A binder for this site on the laminin G-like domain of the Acropora millepora EGF and laminin G domain-containing protein faced a mixed chemical problem: covering aromatic and aliphatic side chains on strands and loops while accommodating the charges and amides around them. Every structure and binding outcome described here was predicted by computation, not measured.

Target sequence: PFTFSSDDSSFVCSVGGLSSANSLSGSFVFRTYKPSGVLLKQVDGGNGFELSYMEMDVQLKVIIRNSETLLNINYQNELTKINKGNWHYVTFNISQTSFELSVGSKRETRTPAVTLPSNFFKDGLTAGGFVGCMNELIINKQKCQPNAGSRIKNVEWSGC

Starting minibinder, 81 residues: HLSEAELAALAQFIEAGDMVGVMKFTAKIEGLLENAEGGEREELERELLALNAALDIAFENQDRRERRERRRSGHHHHHHH

Predicted structure:
Amino acid sequence: PFTFSSDDSSFVCSVGGLSSANSLSGSFVFRTYKPSGVLLKQVDGGNGFELSYMEMDVQLKVIIRNSETLLNINYQNELTKINKGNWHYVTFNISQTSFELSVGSKRETRTPAVTLPSNFFKDGLTAGGFVGCMNELIINKQKCQPNAGSRIKNVEWSGC
Amino acid sequence: HLSEAELAALAQFIEAGDMVGVMKFTAKIEGLLENAEGGEREELERELLALNAALDIAFENQDRRERRERRRSGHHHHHHH
Repeated sequence: PFTFSSDDSSFVCSVGGLSSANSLSGSFVFRTYKPSGVLLKQVDGGNGFELSYMEMDVQLKVIIRNSETLLNINYQNELTKINKGNWHYVTFNISQTSFELSVGSKRETRTPAVTLPSNFFKDGLTAGGFVGCMNELIINKQKCQPNAGSRIKNVEWSGC
Repeated sequence: HLSEAELAALAQFIEAGDMVGVMKFTAKIEGLLENAEGGEREELERELLALNAALDIAFENQDRRERRERRRSGHHHHHHH
């Protein structure tokens, strides 16, 4: 598990083969008491994606040549609000044929408006930008772990 | 709202510390709750709270197992006692 202690807490994980992949599938669980934050992102040169949350929403933004496609899952139930300290299971997929986001029982899908550029995905992605905990982070069937070295900022492996 | 077989699988996921396995049952109950009313809604809410507690237990079991694994891995001369 990973504990993010401040709004700018993050780490970069490397996923082998991601820069040559045609799609990115990810999953993780998280919990938080804060009203908003960034969960996972990879943005480079006007291309990439960002997963974020608010009190009632989890969002996936896919950015292609500075043009954004948004998937949003909204929660209306007080027992399932995002920032109440309960664990939430998030899955997502970005491919040539679909963008998908799932949180618990809810699912959103969009058809990409344009073809993903070559080399859209990079080998490293950033987890974090929120205060809370994340666990079971898997990207393209690989467990996402921090690299040894200086790509970790205010993240602990315990304390959840 | 979980069958006997589902409850048995849930118990195994909790013991193994398999949070994603437990979360699948949480998602099922959340889905049922969207259209539930009255007494059925109250029962589903209680089940959801119980599953949230089960997730905490599964997390603790995973953490306990990982601590045991680290001690064994970091103790490669253990058989010299």

In the starting model, the first working design, binder Met19, Val20 and Met23 (helix 2) and Leu55 and Phe59 (helix 3) covered a target patch comprising Val29, Trp87 and Tyr89. Binder Glu34 and Asp56 formed salt bridges with target Lys106 and Arg31, respectively.

## Variant 1: G17I

The loop substitution G17I underperformed severely in silico. Binder Gly17 had only grazed target Glu136, and the variant could not be placed reliably. The loop may need a backbone conformation that β-branched isoleucine disfavors.

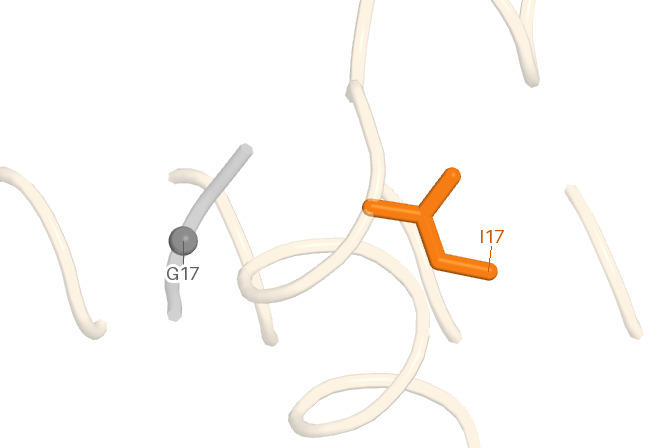
G17I overlaid on the earlier pose, with no target residue near enough to draw; close-ups show old side chains gray, new ones orange and target residues blue. Only one of the repeated predictions is pictured each time, with dashes for its possible hydrogen bonds; the discussion ignores those that don't recur across predictions.

## Variant 2: N52D, Q62L

N52D with Q62L, both in helix 3, was expected to give a weaker binder. Binder position 52 largely withdrew from target Asn86, and Leu62 could not make glutamine's hydrogen bonds to target Asn135 and Glu136. Either loss may have outweighed polar contacts gained elsewhere.

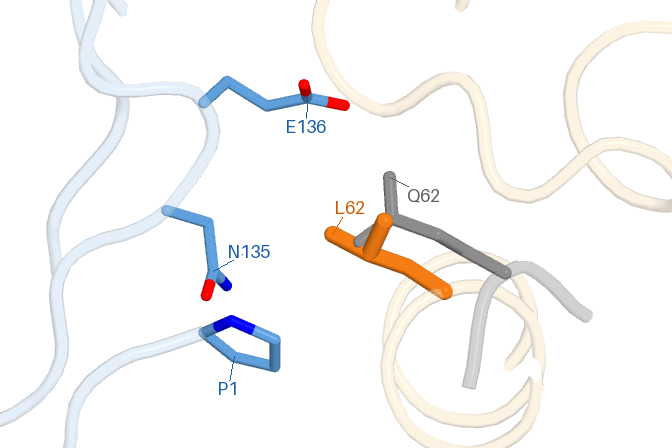
Q62L with target Pro1, Asn135 and Glu136.

## Variant 3: M23A, N52Q

The variant carrying M23A and N52Q outperformed the start in silico and became the working design. Binder Ala23 kept target Tyr89 but gave up Trp87 and His88. Gln52, one methylene longer than asparagine, reached target Thr80 and hydrogen-bonded to the Trp87 backbone, while binder Met19 gained a backbone hydrogen bond to target Glu136. These bonds plausibly offset the lost packing, although neither substitution was tested alone.

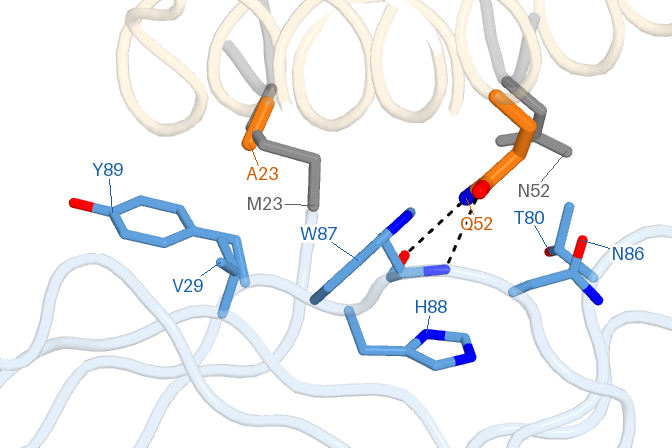
M23A and N52Q with target Val29, Thr80, Asn86, Trp87, His88 and Tyr89.

## Variant 4: R70K

R70K left predicted binding essentially unchanged and was not retained. Either cationic side chain at this helix 3 position merely brushed target Trp157.

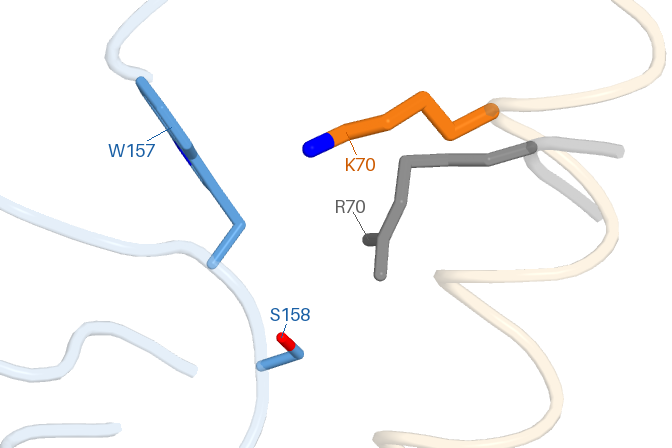
R70K beside target Trp157 and Ser158.

## Variant 5: E34D, Q52N

Together, E34D and Q52N roughly matched the working design in silico and were not adopted. Binder Asn52 lost target Thr80 and the bond to the Trp87 backbone, whereas Asp34 in helix 2 restored a salt bridge to target Lys106 that had lapsed in variant 3. The effects may have cancelled, or both may have been small.

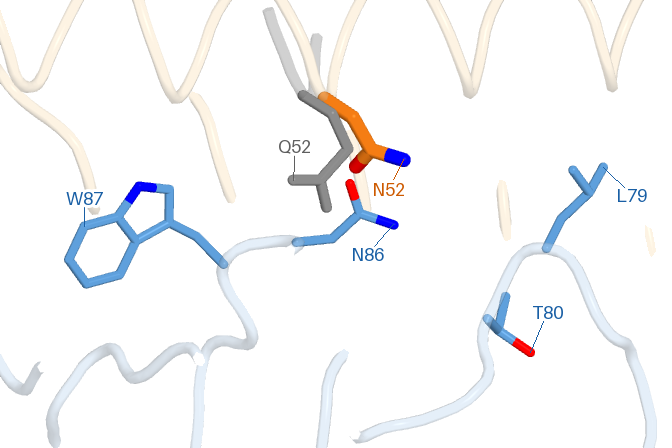
Q52N with target Leu79, Thr80, Asn86 and Trp87.

## Variant 6: Q52Y, D63Q

With Q52Y and D63Q, the design was expected to be a much weaker binder. Binder Tyr52 lay against target Lys84 and Asn86 without bonding to the Trp87 backbone. Binder position 63, previously at the margin of the interface, engaged target Gly159 and Cys160. The pose shifted, separating binder Met19 from target Val29, which may have cost more than the new contacts provided.

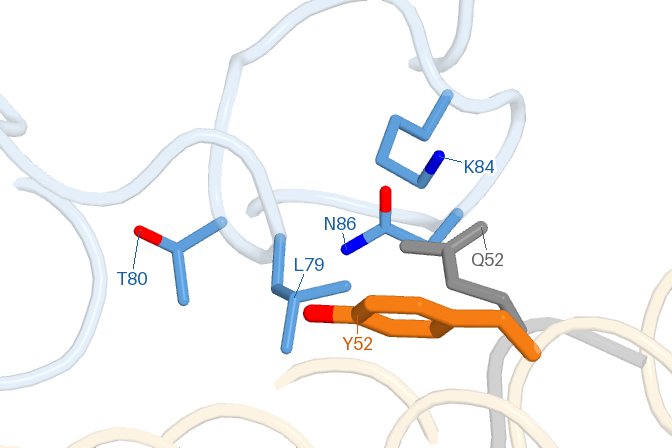
Q52Y with target Leu79, Thr80, Lys84 and Asn86, the old binder overlaid on the new pose.

## Variant 7: L49E, Q52Y

Pairing L49E with Q52Y underperformed by a wide margin in silico. Binder Glu49 in helix 3 still touched target Leu79, placing a charge against a nonpolar side chain, and Tyr52 bonded to the target backbone at Leu79 instead of Trp87. The binder again moved and its Met19 lost packing, for which either substitution could have been responsible.

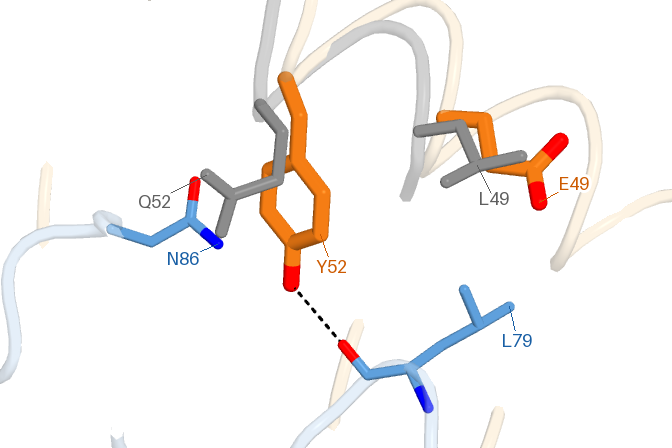
Q52Y and L49E with target Leu79 and Asn86, the old binder overlaid on the new pose.

## Variant 8: D18H, Q52Y

D18H plus Q52Y performed on a par with the working design in silico and was not kept. Replacing Asp18 in the binder loop removed a negative charge near target Glu136. Binder Tyr52 retained target Thr80 and Asn86 and hydrogen-bonded to Asn77, and salt bridges formed elsewhere. Tyrosine could thus be accommodated, apparently depending on the accompanying substitution.

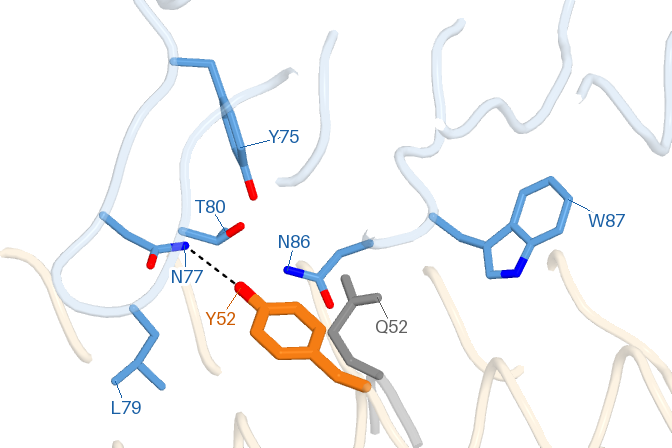
Q52Y with target Tyr75, Asn77, Thr80, Asn86 and Trp87.

## Variant 9: L55F

L55F alone was expected to yield a weaker binder. Both side chains rested on target Trp87, but binder Met19 lost its contacts with target Glu136. The larger ring may have disturbed how the helices sat on the patch.

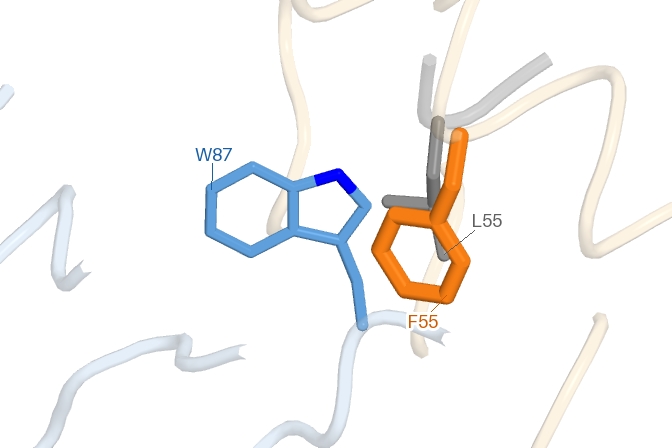
L55F against target Trp87.

## Variant 10: E30Y, L55A

The combination of E30Y and L55A underperformed in silico. In helix 2, binder Tyr30 exchanged glutamate's hydrogen bonds to target Tyr75 and Ser105 for one to Asn86 and broader packing. Binder Ala55 still met target Trp87 but presumably covered less of it, and binder Met19 lost target Val29.

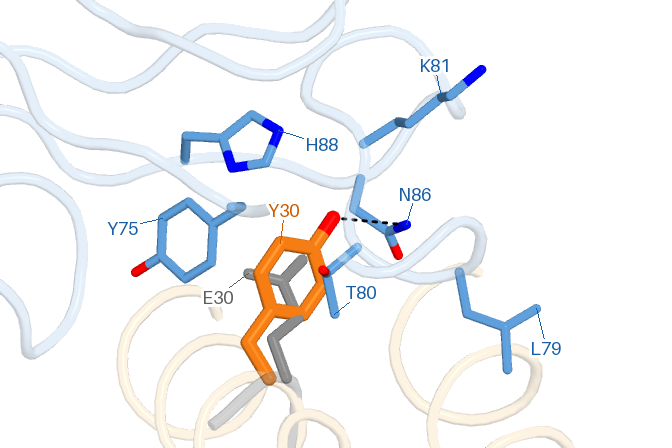
E30Y with target Tyr75, Thr80, Asn86 and His88, the old binder overlaid on the new pose.

## Variant 11: F59L

F59L was expected to make a stronger binder and entered the working design. Binder Leu59 kept target Pro1 and Trp87 while releasing Cys160. Binder Gln52 gained packing against target Trp87, and binder Glu34 regained its salt bridge to target Lys106. The smaller hydrophobe may have let helix 3 settle better around the indole ring.

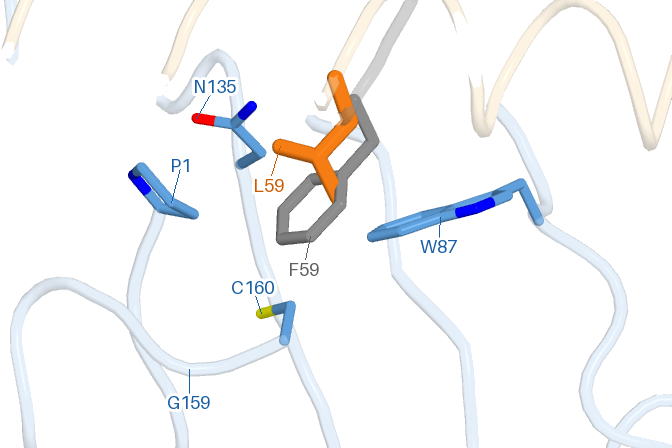
F59L with target Pro1, Trp87, Asn135, Gly159 and Cys160.

## Variant 12: H79Q, H81I

H79Q and H81I made no appreciable difference in silico and were dropped. Neither position in the binder's tail contacted the target consistently, before or after.

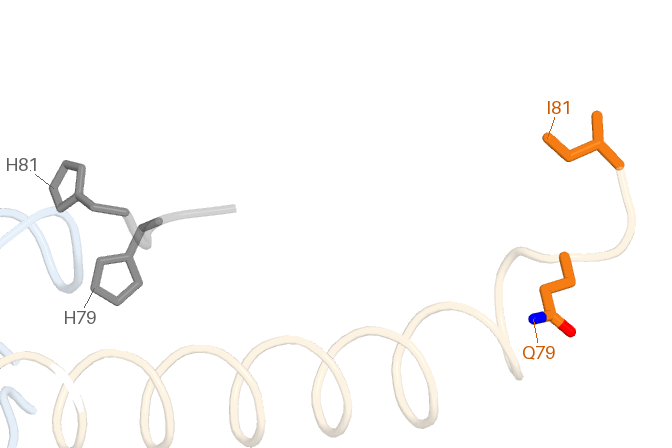
H79Q and H81I, the old binder overlaid on the new pose, with no target residue near enough to draw.

## Variant 13: E34D, D56L

Introducing E34D and D56L caused the design to underperform in silico. Binder Asp34 preserved the salt bridge to target Lys106, but Leu56 forfeited aspartate's salt bridge to target Arg31 and hydrogen bond to Trp87. D56L was therefore the likelier cause.

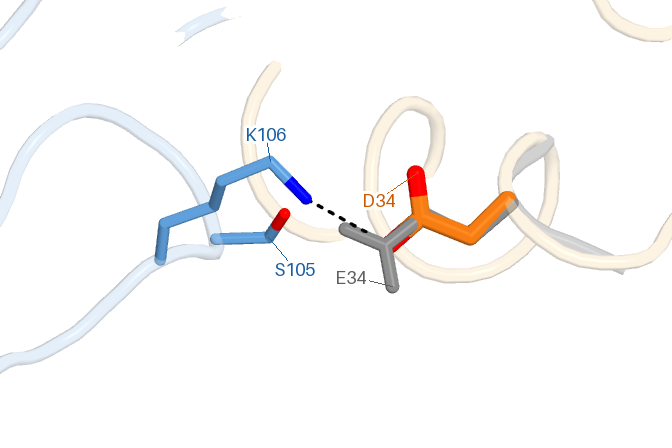
E34D with target Ser105 and Lys106.

## Variant 14: V20N, R41L

V20N with R41L was expected to produce a weaker binder. Binder Asn20 stayed against target Tyr89 and Glu136 and added a backbone hydrogen bond to the latter, while position 41 in helix 3 lost only a glancing contact with target Asn77. The cost of desolvating an amide where valine had sat may explain the result.

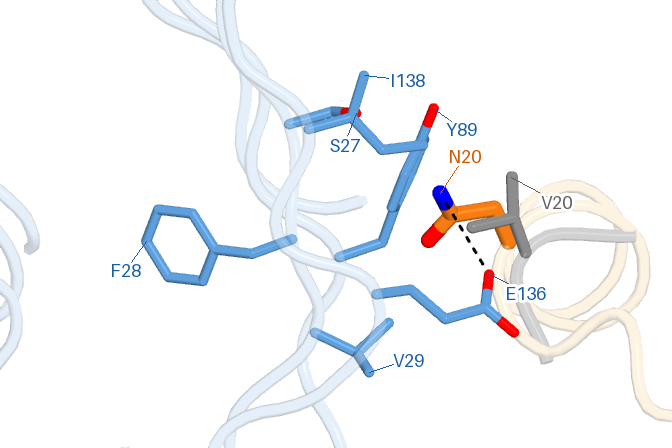
V20N with target Val29, Tyr89, Glu136 and Ile138.

## Variant 15: K24M, L49V

K24M and L49V left the design about level in silico and were not carried forward. Binder Met24 in helix 2 leaned on target Tyr89 as lysine had. Binder Val49 scarcely reached target Leu79, suggesting that leucine's closer packing there was dispensable.

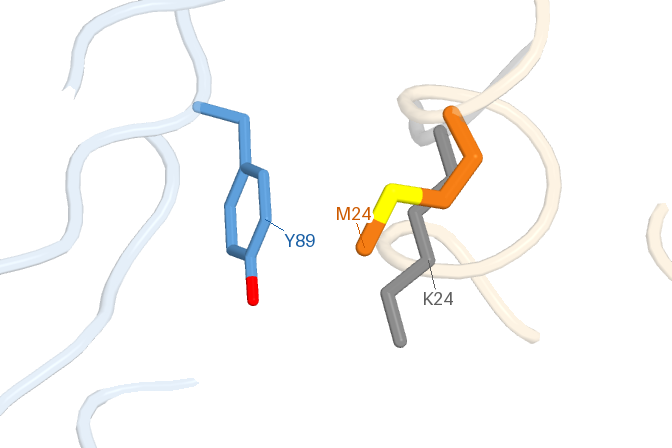
K24M against target Tyr89.

## Variant 16: E34W, L55V

The variant with E34W and L55V underperformed drastically in silico. No reliable complex was obtained, so its contacts were unknown. Tryptophan could not preserve the salt bridge to target Lys106, and valine may have fitted target Trp87 less well than leucine.

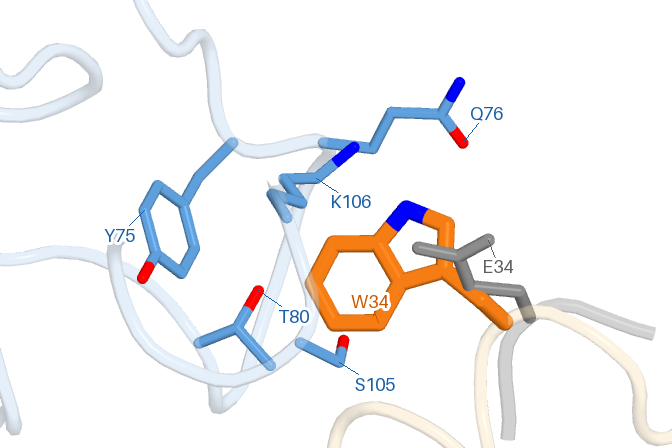
E34W with target Tyr75, Gln76, Thr80, Ser105 and Lys106.

## Variant 17: A23M, E30L

A23M and E30L together outperformed the working design in silico, and both were adopted. Where binder Ala23 had touched only target Tyr89, methionine also spanned Val29, Trp87 and His88. Binder Leu30 lay against target Thr80 as glutamate had, but without a charge. Greater nonpolar burial was a plausible explanation, although the two contributions could not be separated.

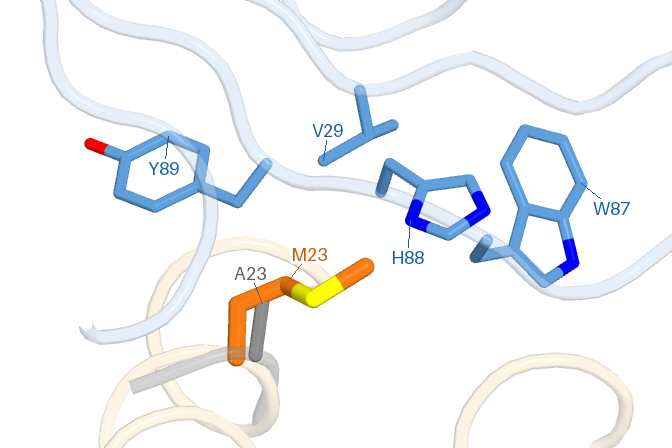
A23M with target Val29, Trp87, His88 and Tyr89.

## Variant 18: D18P, Q62K

D18P combined with Q62K was expected to give a far weaker binder. Binder Pro18 removed the like charge near target Glu136, but Lys62 lost glutamine's hydrogen bonds to target Asn135 and Glu136. The pose changed, and binder Met19 left target Val29, Trp87 and Asn135. A constrained loop, the missing amide or both may have been responsible.

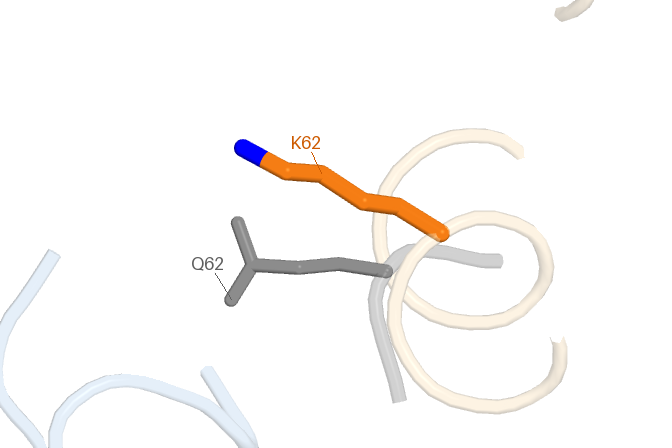
Q62K, the old binder overlaid on the new pose, with no target residue near enough to draw.

## Final design and preferences of the site

Variant 17 was the best overall and was expected to be a much stronger binder than the start, from which it differed by E30L, N52Q and F59L.

Final sequence: HLSEAELAALAQFIEAGDMVGVMKFTAKILGLLENAEGGEREELERELLALQAALDIALENQDRRERRERRRSGHHHHHHH

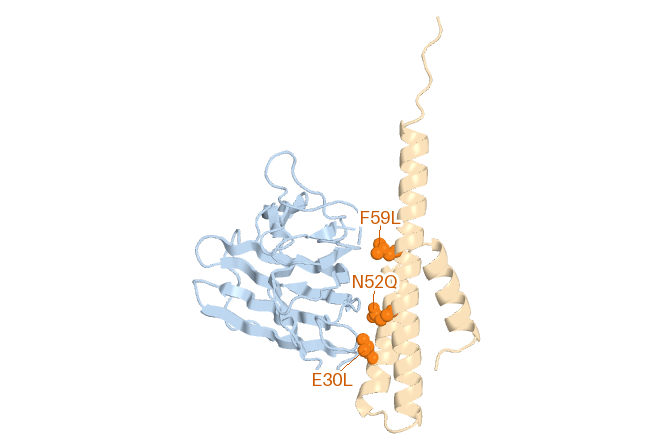
The final complex, with the target pale blue, the binder pale orange and side chains differing from the start as orange spheres.

The predictions favored medium-sized nonpolar side chains over target Val29, Trp87 and Tyr89, supplied by binder Met19, Val20, Met23, Leu55 and Leu59. Single substitutions supported leucine over phenylalanine at both 55 and 59. Around this core, the favored design matched polar groups: binder Gln52 with the target Trp87 backbone, Asp56 with target Arg31 and Trp87, and Gln62 with target Asn135 and Glu136. Binder Leu30 covered target Thr80, and position 52 accepted asparagine or tyrosine in some combinations.

The predictions argued against isoleucine in place of binder Gly17. On the less certain evidence of paired substitutions, they also disfavored shrinking Leu55, making Val20 polar, or removing the hydrogen-bonding groups of Asp56 and Gln62.